# Minibinder edits against a prevent-host-death protein

The binder covers a long, mostly helical surface toward the C-terminus of its target, a prevent-host-death protein from Pseudomonadota. This surface runs along one helix, through a loop and onto a second helix, with hydrophobic side chains flanked by charged and polar ones.

Target sequence: MSQTMSQKLARDSLGNAETFAGGVYVTKNGVAELFIQTAAERDAELREIQEERNINALFKLATLAKKEIEDGKGMTPDEARRKLREARK

Starting binder, 93 residues: SLSEDEKQIISALVAGAAILLALKDGEIDDKEKNKVIKQLEKNHGINAKYIRKAIKIFSKLGFTEDQLYMFFEKAMDKLGEDEVLSIVEAVLN

In silico complex, binder last:
Amino acid sequence: MSQTMSQKLARDSLGNAETFAGGVYVTKNGVAELFIQTAAERDAELREIQEERNINALFKLATLAKKEIEDGKGMTPDEARRKLREARK
Amino acid sequence: SLSEDEKQIISALVAGAAILLALKDGEIDDKEKNKVIKQLEKNHGINAKYIRKAIKIFSKLGFTEDQLYMFFEKAMDKLGEDEVLSIVEAVLN
């Protein structure tokens, strides 16, 4: 559960990033208006989100490619092998 | 630098090539596999954990050797022939 603090305390604490570790909701008149966390925490969350998105994209790419290959679309296996050998030259 | 789409395709190529090598040789020395993965991390900025997950995905879908070659050719449309060959050869050799 994230902590809360007043706007005044948050403003007075900006010089110390550790105050915001774990994320802090900043309230005005009892209403949370801001969320402050350390930059390291934000970067880690963004990396985790991107990794999940990349894994999902890989699964979709692999599934679509498999289906297209199974449906007989495109080059035959022997033609693909030949093209790869010729590209090496 | 590479786009996220290009990194995804490169990871899939590495995974496909690793599976192809396993189908031909039975297994790969883990030390040599990790060396290739580290090289790709350095050259393309791709996380080794992500490459290992790609290998799992391709294995689960059951690509045959023929289907892997067809996949490599499909990747040439996105990355070009030289890049695909470089990646596949790095894993297979």
């Amino acid at each position: 559960m994230s902590q809360t603090m007043s706007q005044k305390l948050a403003r007075d604490s900006l010089g110390n990033a550790e105050t915001f570790a774990g994320g802090v909701y900043v309230t005005k008149n009892g209403v949370a208006e801001l969320f402050i966390q350390t930059a390291a925490e934000r970067d880690a969350e963004l990396r985790e989100i991107q990794e999940e998105r990349n894994i999902n994209a890989l699964f979709k790419l692999a599934t679509l490619a498999k289906k297209e290959i199974e449906d007989g679309k495109g080059m035959t296996p022997d033609e693909a092998r030949r093209k790869l050998r010729e590209a090496r030259k | 630098s590479l786009s996220e789409d290009e990194k995804q395709i490169i990871s899939a190529l590495v995974a496909g090539a690793a599976i192809l090598l396993a189908l031909k040789d039975g297994e790969i020395d883990d030390k040599e596999k990790n060396k290739v993965i580290k090289q790709l991390e350095k050259n393309h900025g791709i996380n080794a954990k992500y490459i290992r997950k790609a290998i799992k995905i391709f294995s689960k879908l059951g690509f045959t050797e023929d289907q892997l070659y067809m996949f490599f050719e499909k990747a040439m449309d996105k990355l070009g022939e030289d890049e695909v060959l470089s990646i596949v050869e790095a894993v297979l050799n």

All structures and binding outcomes here are computed, with none measured in a laboratory. Each round edits the template, meaning the best design so far, and is compared with it.

## Round 1: E4L/G62K

The binder with E4L/G62K is predicted to be comparable to the template. In binder helix 1, E4 lies against target Q50 and hydrogen-bonds to N54, whereas leucine only grazes both. In the loop after helix 3, K62 bonds to target K66 through the backbone. Binder Q67 also gains a hydrogen bond to K66 while Q8 loses its bond to N54, so gains and losses may cancel. Neither edit is kept.

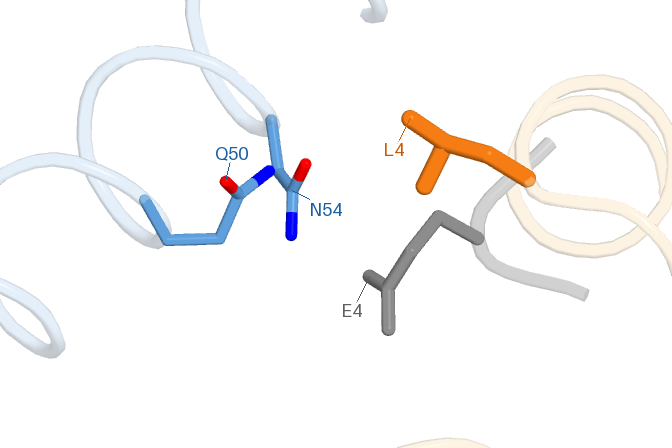
E4L beside target Q50 and N54, with the old side chain gray, the new one orange and target residues blue. Throughout, dashed lines are the polar contacts of just the one model drawn; the text follows the consensus of the predictions, so the two can differ.

## Round 2: F63E/M70F

By the model's reckoning, the F63E/M70F variant is a weaker binder than the template. Binder loop residue F63 normally rests on target K66, and M70 in helix 4 meets target I69 and P77. The variant cannot be placed reliably, so its contacts are unknown. Losing the loop's aromatic ring or crowding position 70 with a rigid one could be responsible. Both edits are dropped.

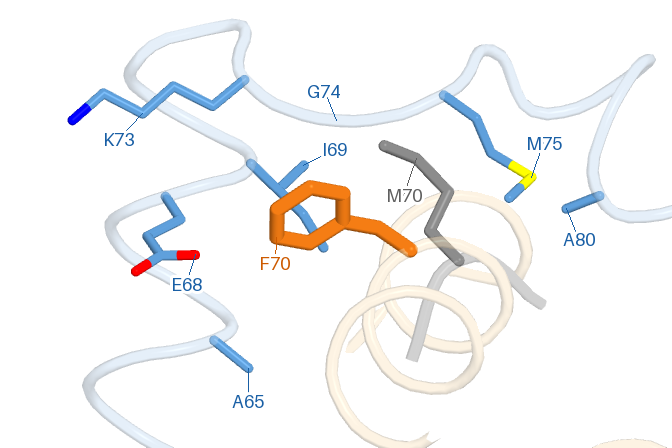
M70F with nearby target residues, including A65, I69, M75 and A80.

## Round 3: E73Y

If the binder takes on E73Y, its engagement with the target is expected to be preserved. In helix 4, E73 touches target M75 and A80 and forms a salt bridge with K83. Tyrosine gives up the charge pair and lies against M75 and K83, perhaps an even trade. The template stays.

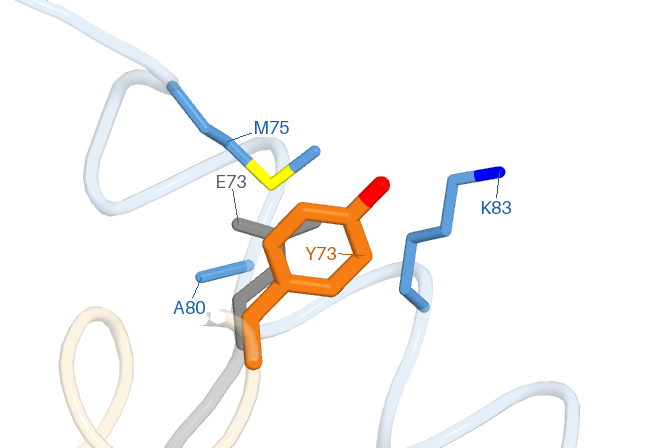
E73Y beside target M75, A80 and K83.

## Round 4: G62E

Consider G62E: it doesn't appreciably change predicted binding. As with lysine here, the binder's loop makes a backbone hydrogen bond to target K66, and binder Q67 bonds to K66 too. Opposite charges give the same contacts, which suggests that this side chain matters little. Glycine is retained.

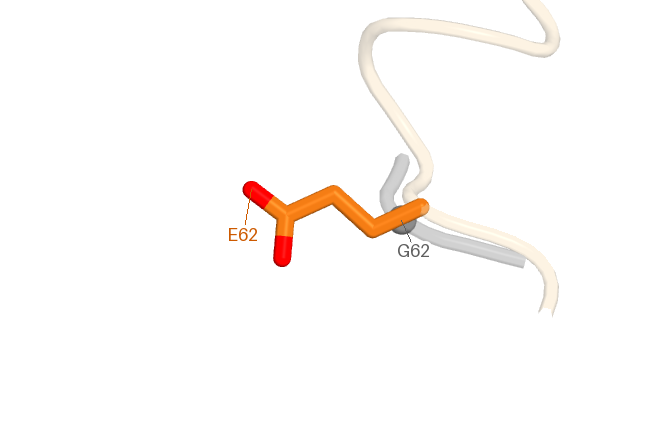
G62E, with no target residue near enough to be drawn.

## Round 5: E73L

Under E73L, the modelled interface becomes neither stronger nor weaker. Leucine keeps glutamate's contacts with target M75 and A80 and replaces the salt bridge to K83 with simple packing. That charge pair again looks dispensable, and the template is unchanged.

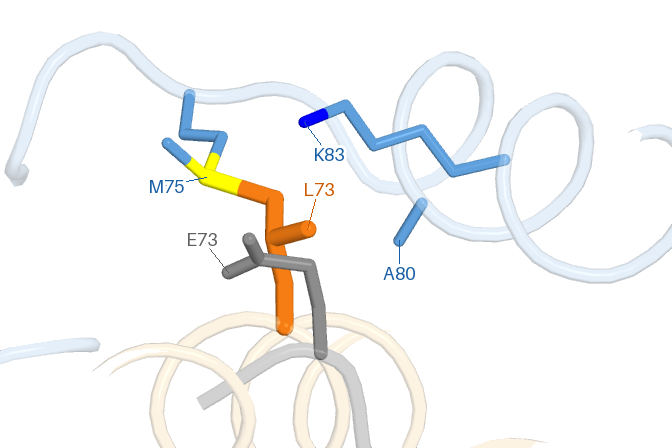
E73L beside target M75, A80 and K83.

## Round 6: E73G

The prediction is that E73G greatly strengthens binding. Glycine only brushes target M75 and A80, the salt bridge to K83 disappears, and binder Q8 loses its hydrogen bond to target N54. These losses do not explain the gain. Since glutamate, tyrosine and leucine all fare alike, one inference is that removing the side chain lets helix 4 settle better against the target. This variant becomes the template.

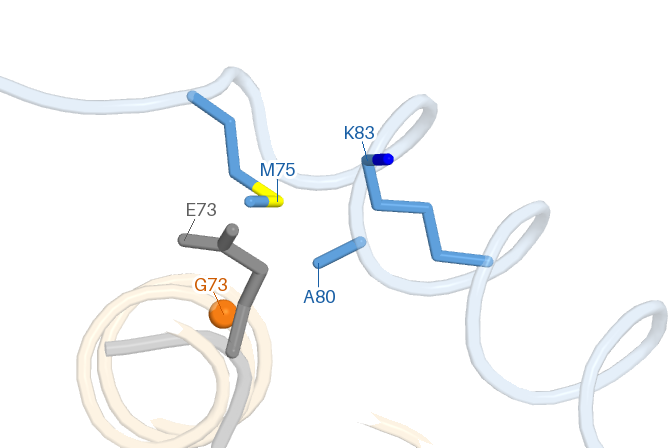
E73G beside target M75, A80 and K83.

## Round 7: K7R/M70Q

With K7R/M70Q, the binder is predicted to hold the target more tightly than the template does. Binder position 7 makes no lasting contact as either residue. Q70 keeps methionine's packing against target I69 and P77, and its amide adds a hydrogen bond to the backbone of M75. Loops often leave backbone groups free for such a partner, so this is a plausible cause, though it is not isolated.

Elsewhere, binder D5 picks up target Q50 and N54, while binder E65 loses its salt bridge to target R81 and helix 3 sheds some packing. Both edits are carried forward.

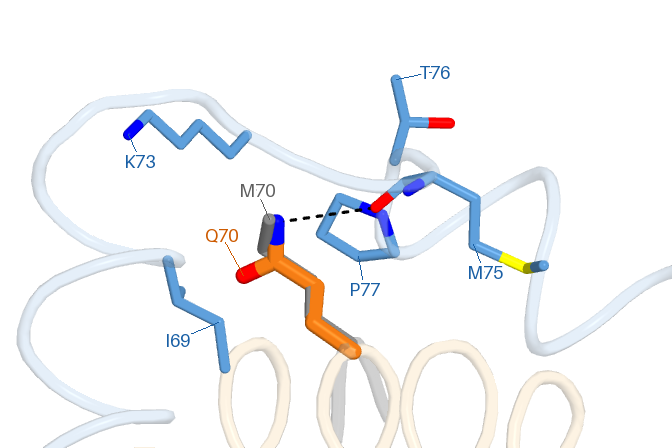
M70Q among target I69, K73, M75, T76 and P77.

## Round 8: D5K/G62W/Y69W

As the model sees it, the D5K/G62W/Y69W variant binds about as well as the template. Binder K5 loses aspartate's hydrogen bond to target N54 and most of its contact with Q50. W62 keeps the backbone bond to target K66 that glycine makes in this template. W69 covers target R81 and L84, as tyrosine does, and also reaches A80. Extra packing may offset the lost bond, and none of the edits is kept.

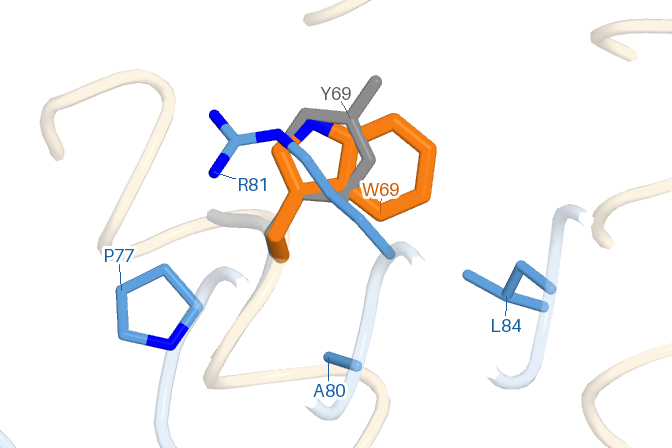
Y69W beside target P77, A80, R81 and L84.

## Round 9: N47K/L85K

If the binder adopts N47K/L85K, its computed engagement stays about level. Binder loop residue N47 has no stable contact, whereas K47 forms a salt bridge with target E51. In helix 5, L85 touches target L84 and A87; lysine meets L84 and R88 and bonds to the backbone of K83. These polar links may gain little over interactions with water. The template stands.

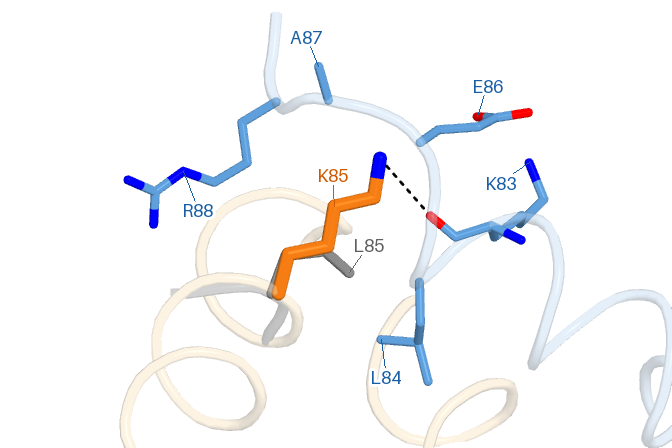
L85K near target K83, L84, A87 and R88.

## Round 10: I9V/L85S/L92F

Consider I9V/L85S/L92F: it helps predicted binding. Binder V9 touches the same target residues as isoleucine, N54, A57 and L58, with less bulk. S85 largely withdraws from target L84 and A87, while binder M76 gains contact with L84. Position 92 has no persistent target contact before or after. Smaller side chains may ease the fit, but no single edit can be credited. All three enter the template.

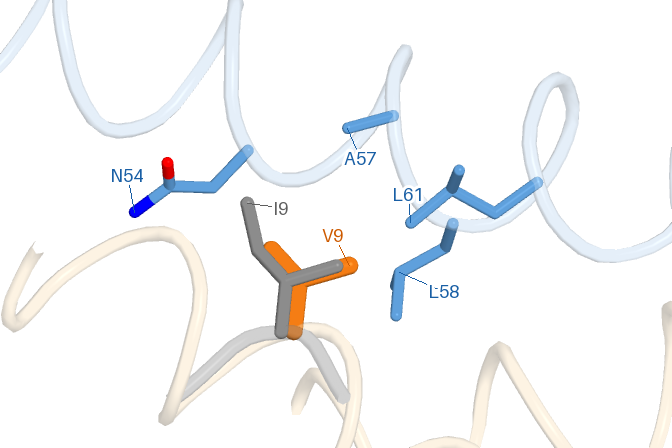
I9V beside target N54, A57, L58 and L61.

## Round 11: D25K/Q70M/F92L

Under D25K/Q70M/F92L, the interface is expected to keep about the same strength. Binder positions 25 and 92 make no sustained target contact. M70 still rests on target I69 and P77 but lacks the bond to the M75 backbone. Reversing two adopted edits costs little here, which casts doubt on that bond or F92 as the sole source of the earlier gains. The template keeps D25, Q70 and F92.

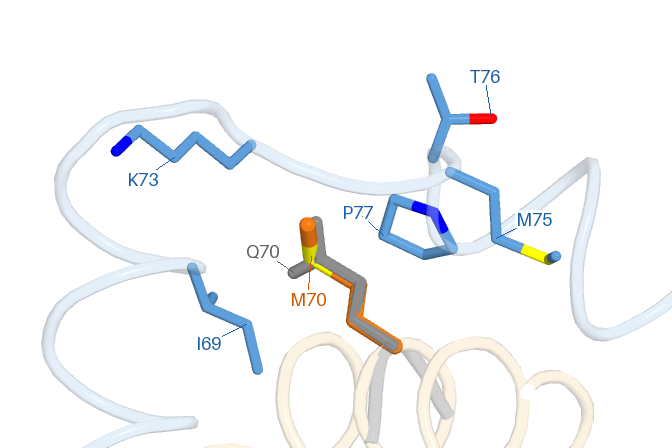
Q70M among target I69, K73, M75, T76 and P77.

## Round 12: F63L/F71Q/E81A

The model's estimate is that F63L/F71Q/E81A weakens binding severely. Binder L63 still touches target K66, but G62 and Q67 lose their hydrogen bonds to it. The ring of binder F71 covers target A65, which polar glutamine hardly reaches. A81 cannot make glutamate's salt bridge with target K83. Any of these losses could contribute, and the edits are discarded.

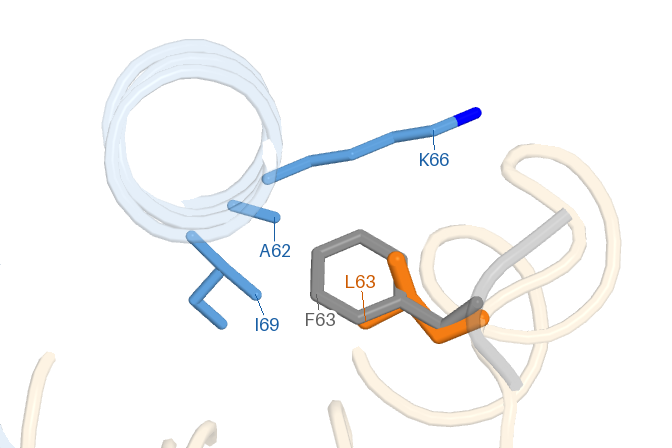
F63L beside target A62, K66 and I69.

## Round 13: L13Y/Y50N

The binder with L13Y/Y50N is predicted to be far weaker than the template. In helix 3, Y50 spreads across target E51, N54, I55 and L58; asparagine keeps only the hydrogen bond to N54. In helix 1, Y13 retains leucine's contacts with target L58 and L61, adds A62 and bonds to the L58 backbone. Binder D5, however, loses its hold on target Q50 and N54. The missing ring at 50, added bulk at 13, or both may be the cause. Neither edit is kept.

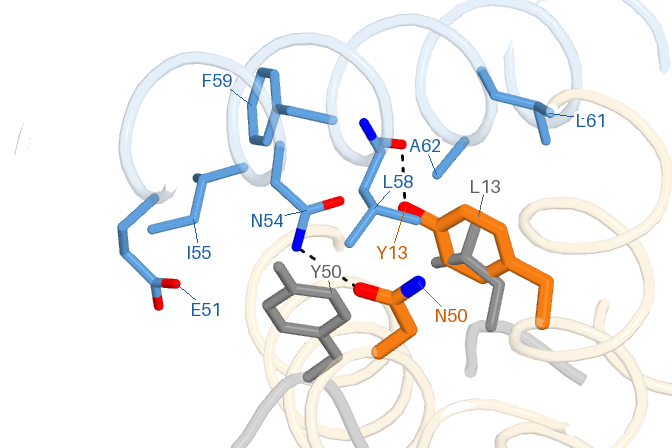
L13Y/Y50N along target residues including E51, N54, I55, L58 and L61.

## Round 14: I57W

By the model's reckoning, the I57W variant is as good a binder as the template. In helix 3, I57 contacts target L58 and F59, while tryptophan contacts only F59. Its broad hydrophobic ring may make up for the lost contact. Isoleucine stays.

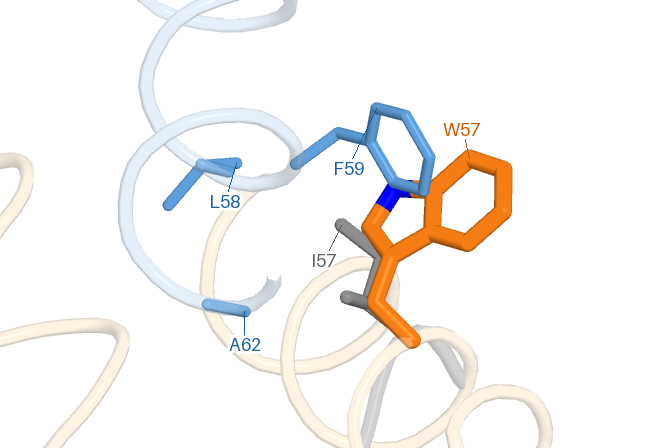
I57W beside target L58, F59 and A62.

## Round 15: F63Y

If the binder takes on F63Y, its predicted engagement is preserved. The ring remains against target K66, and tyrosine adds hydrogen bonds to the backbone of A62 and K66. Binder G62 and Q67 lose their bonds to K66, so one polar network appears to replace another. The template retains F63.

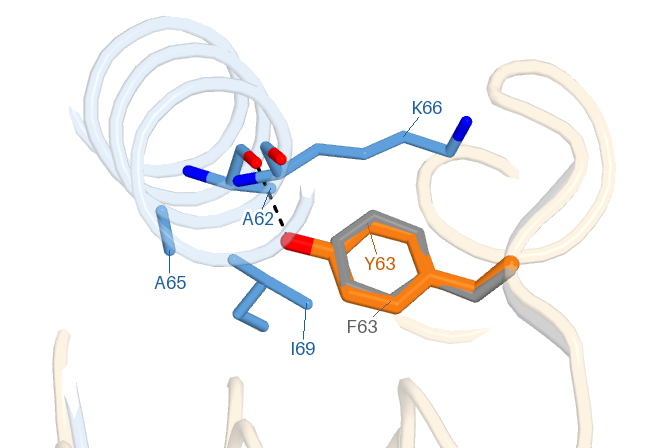
F63Y beside target A62, A65, K66 and I69.

## Round 16: Y69L

Consider Y69L: it leaves computed binding about the same. Binder Y69 lies against target R81 and L84, whereas leucine meets P77 instead. Together with the tryptophan variant, this suggests that the position accepts several largely hydrophobic shapes. The edit is not adopted.

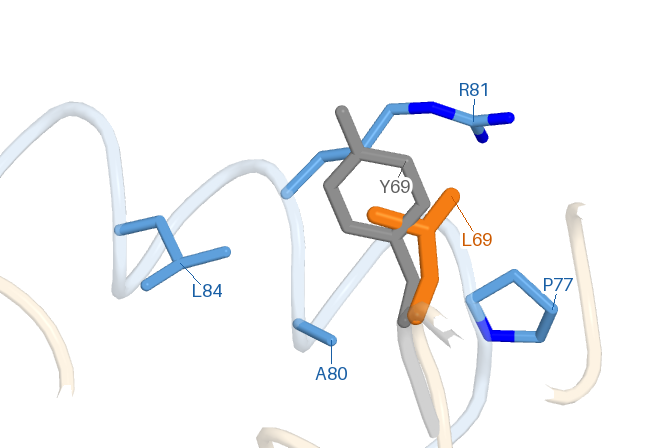
Y69L beside target P77, A80, R81 and L84.

## The design with K7R/I9V/M70Q/E73G/L85S/L92F

The best design overall is the template from round 10. It is predicted to bind far better than the starting binder, and its interface is modelled with confidence.

Final sequence: SLSEDERQVISALVAGAAILLALKDGEIDDKEKNKVIKQLEKNHGINAKYIRKAIKIFSKLGFTEDQLYQFFGKAMDKLGEDEVSSIVEAVFN

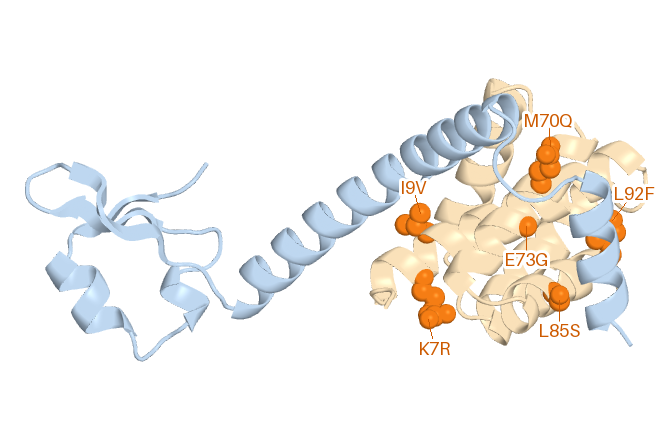
The whole final complex, with the target pale blue, the binder pale orange and side chains that differ from the start as orange spheres.

## What this target wants from a binder

The predictions favor hydrophobic cover along the target helix from N54 to A65. Binder V9, L13 and I57 supply aliphatic side chains around target L58, Y50 adds a ring that also bonds to target N54, and F71 covers target A65. Target K66 is met by an aromatic residue at binder position 63, either phenylalanine or tyrosine, with hydrogen bonds nearby.

At the target's loop and following helix, the clearest preference is for glycine at binder position 73. Position 70 suits a flexible, unbranched glutamine or methionine against target I69 and P77, while binder Y69, F72, M76 and V88 gather around target L84. Salt bridges join binder K49, D66, K74 and E81 to target E51, R81, E68 and K83, respectively.

The predictions argue against bulk at binder position 73 and against the combinations F63E/M70F, F63L/F71Q/E81A and L13Y/Y50N. Each combination removes an aromatic ring from an existing contact, although none isolates that loss as the cause. Added contacts alone often bring no benefit, so the favored approach is to keep those rings and leave the target room beside binder helix 4.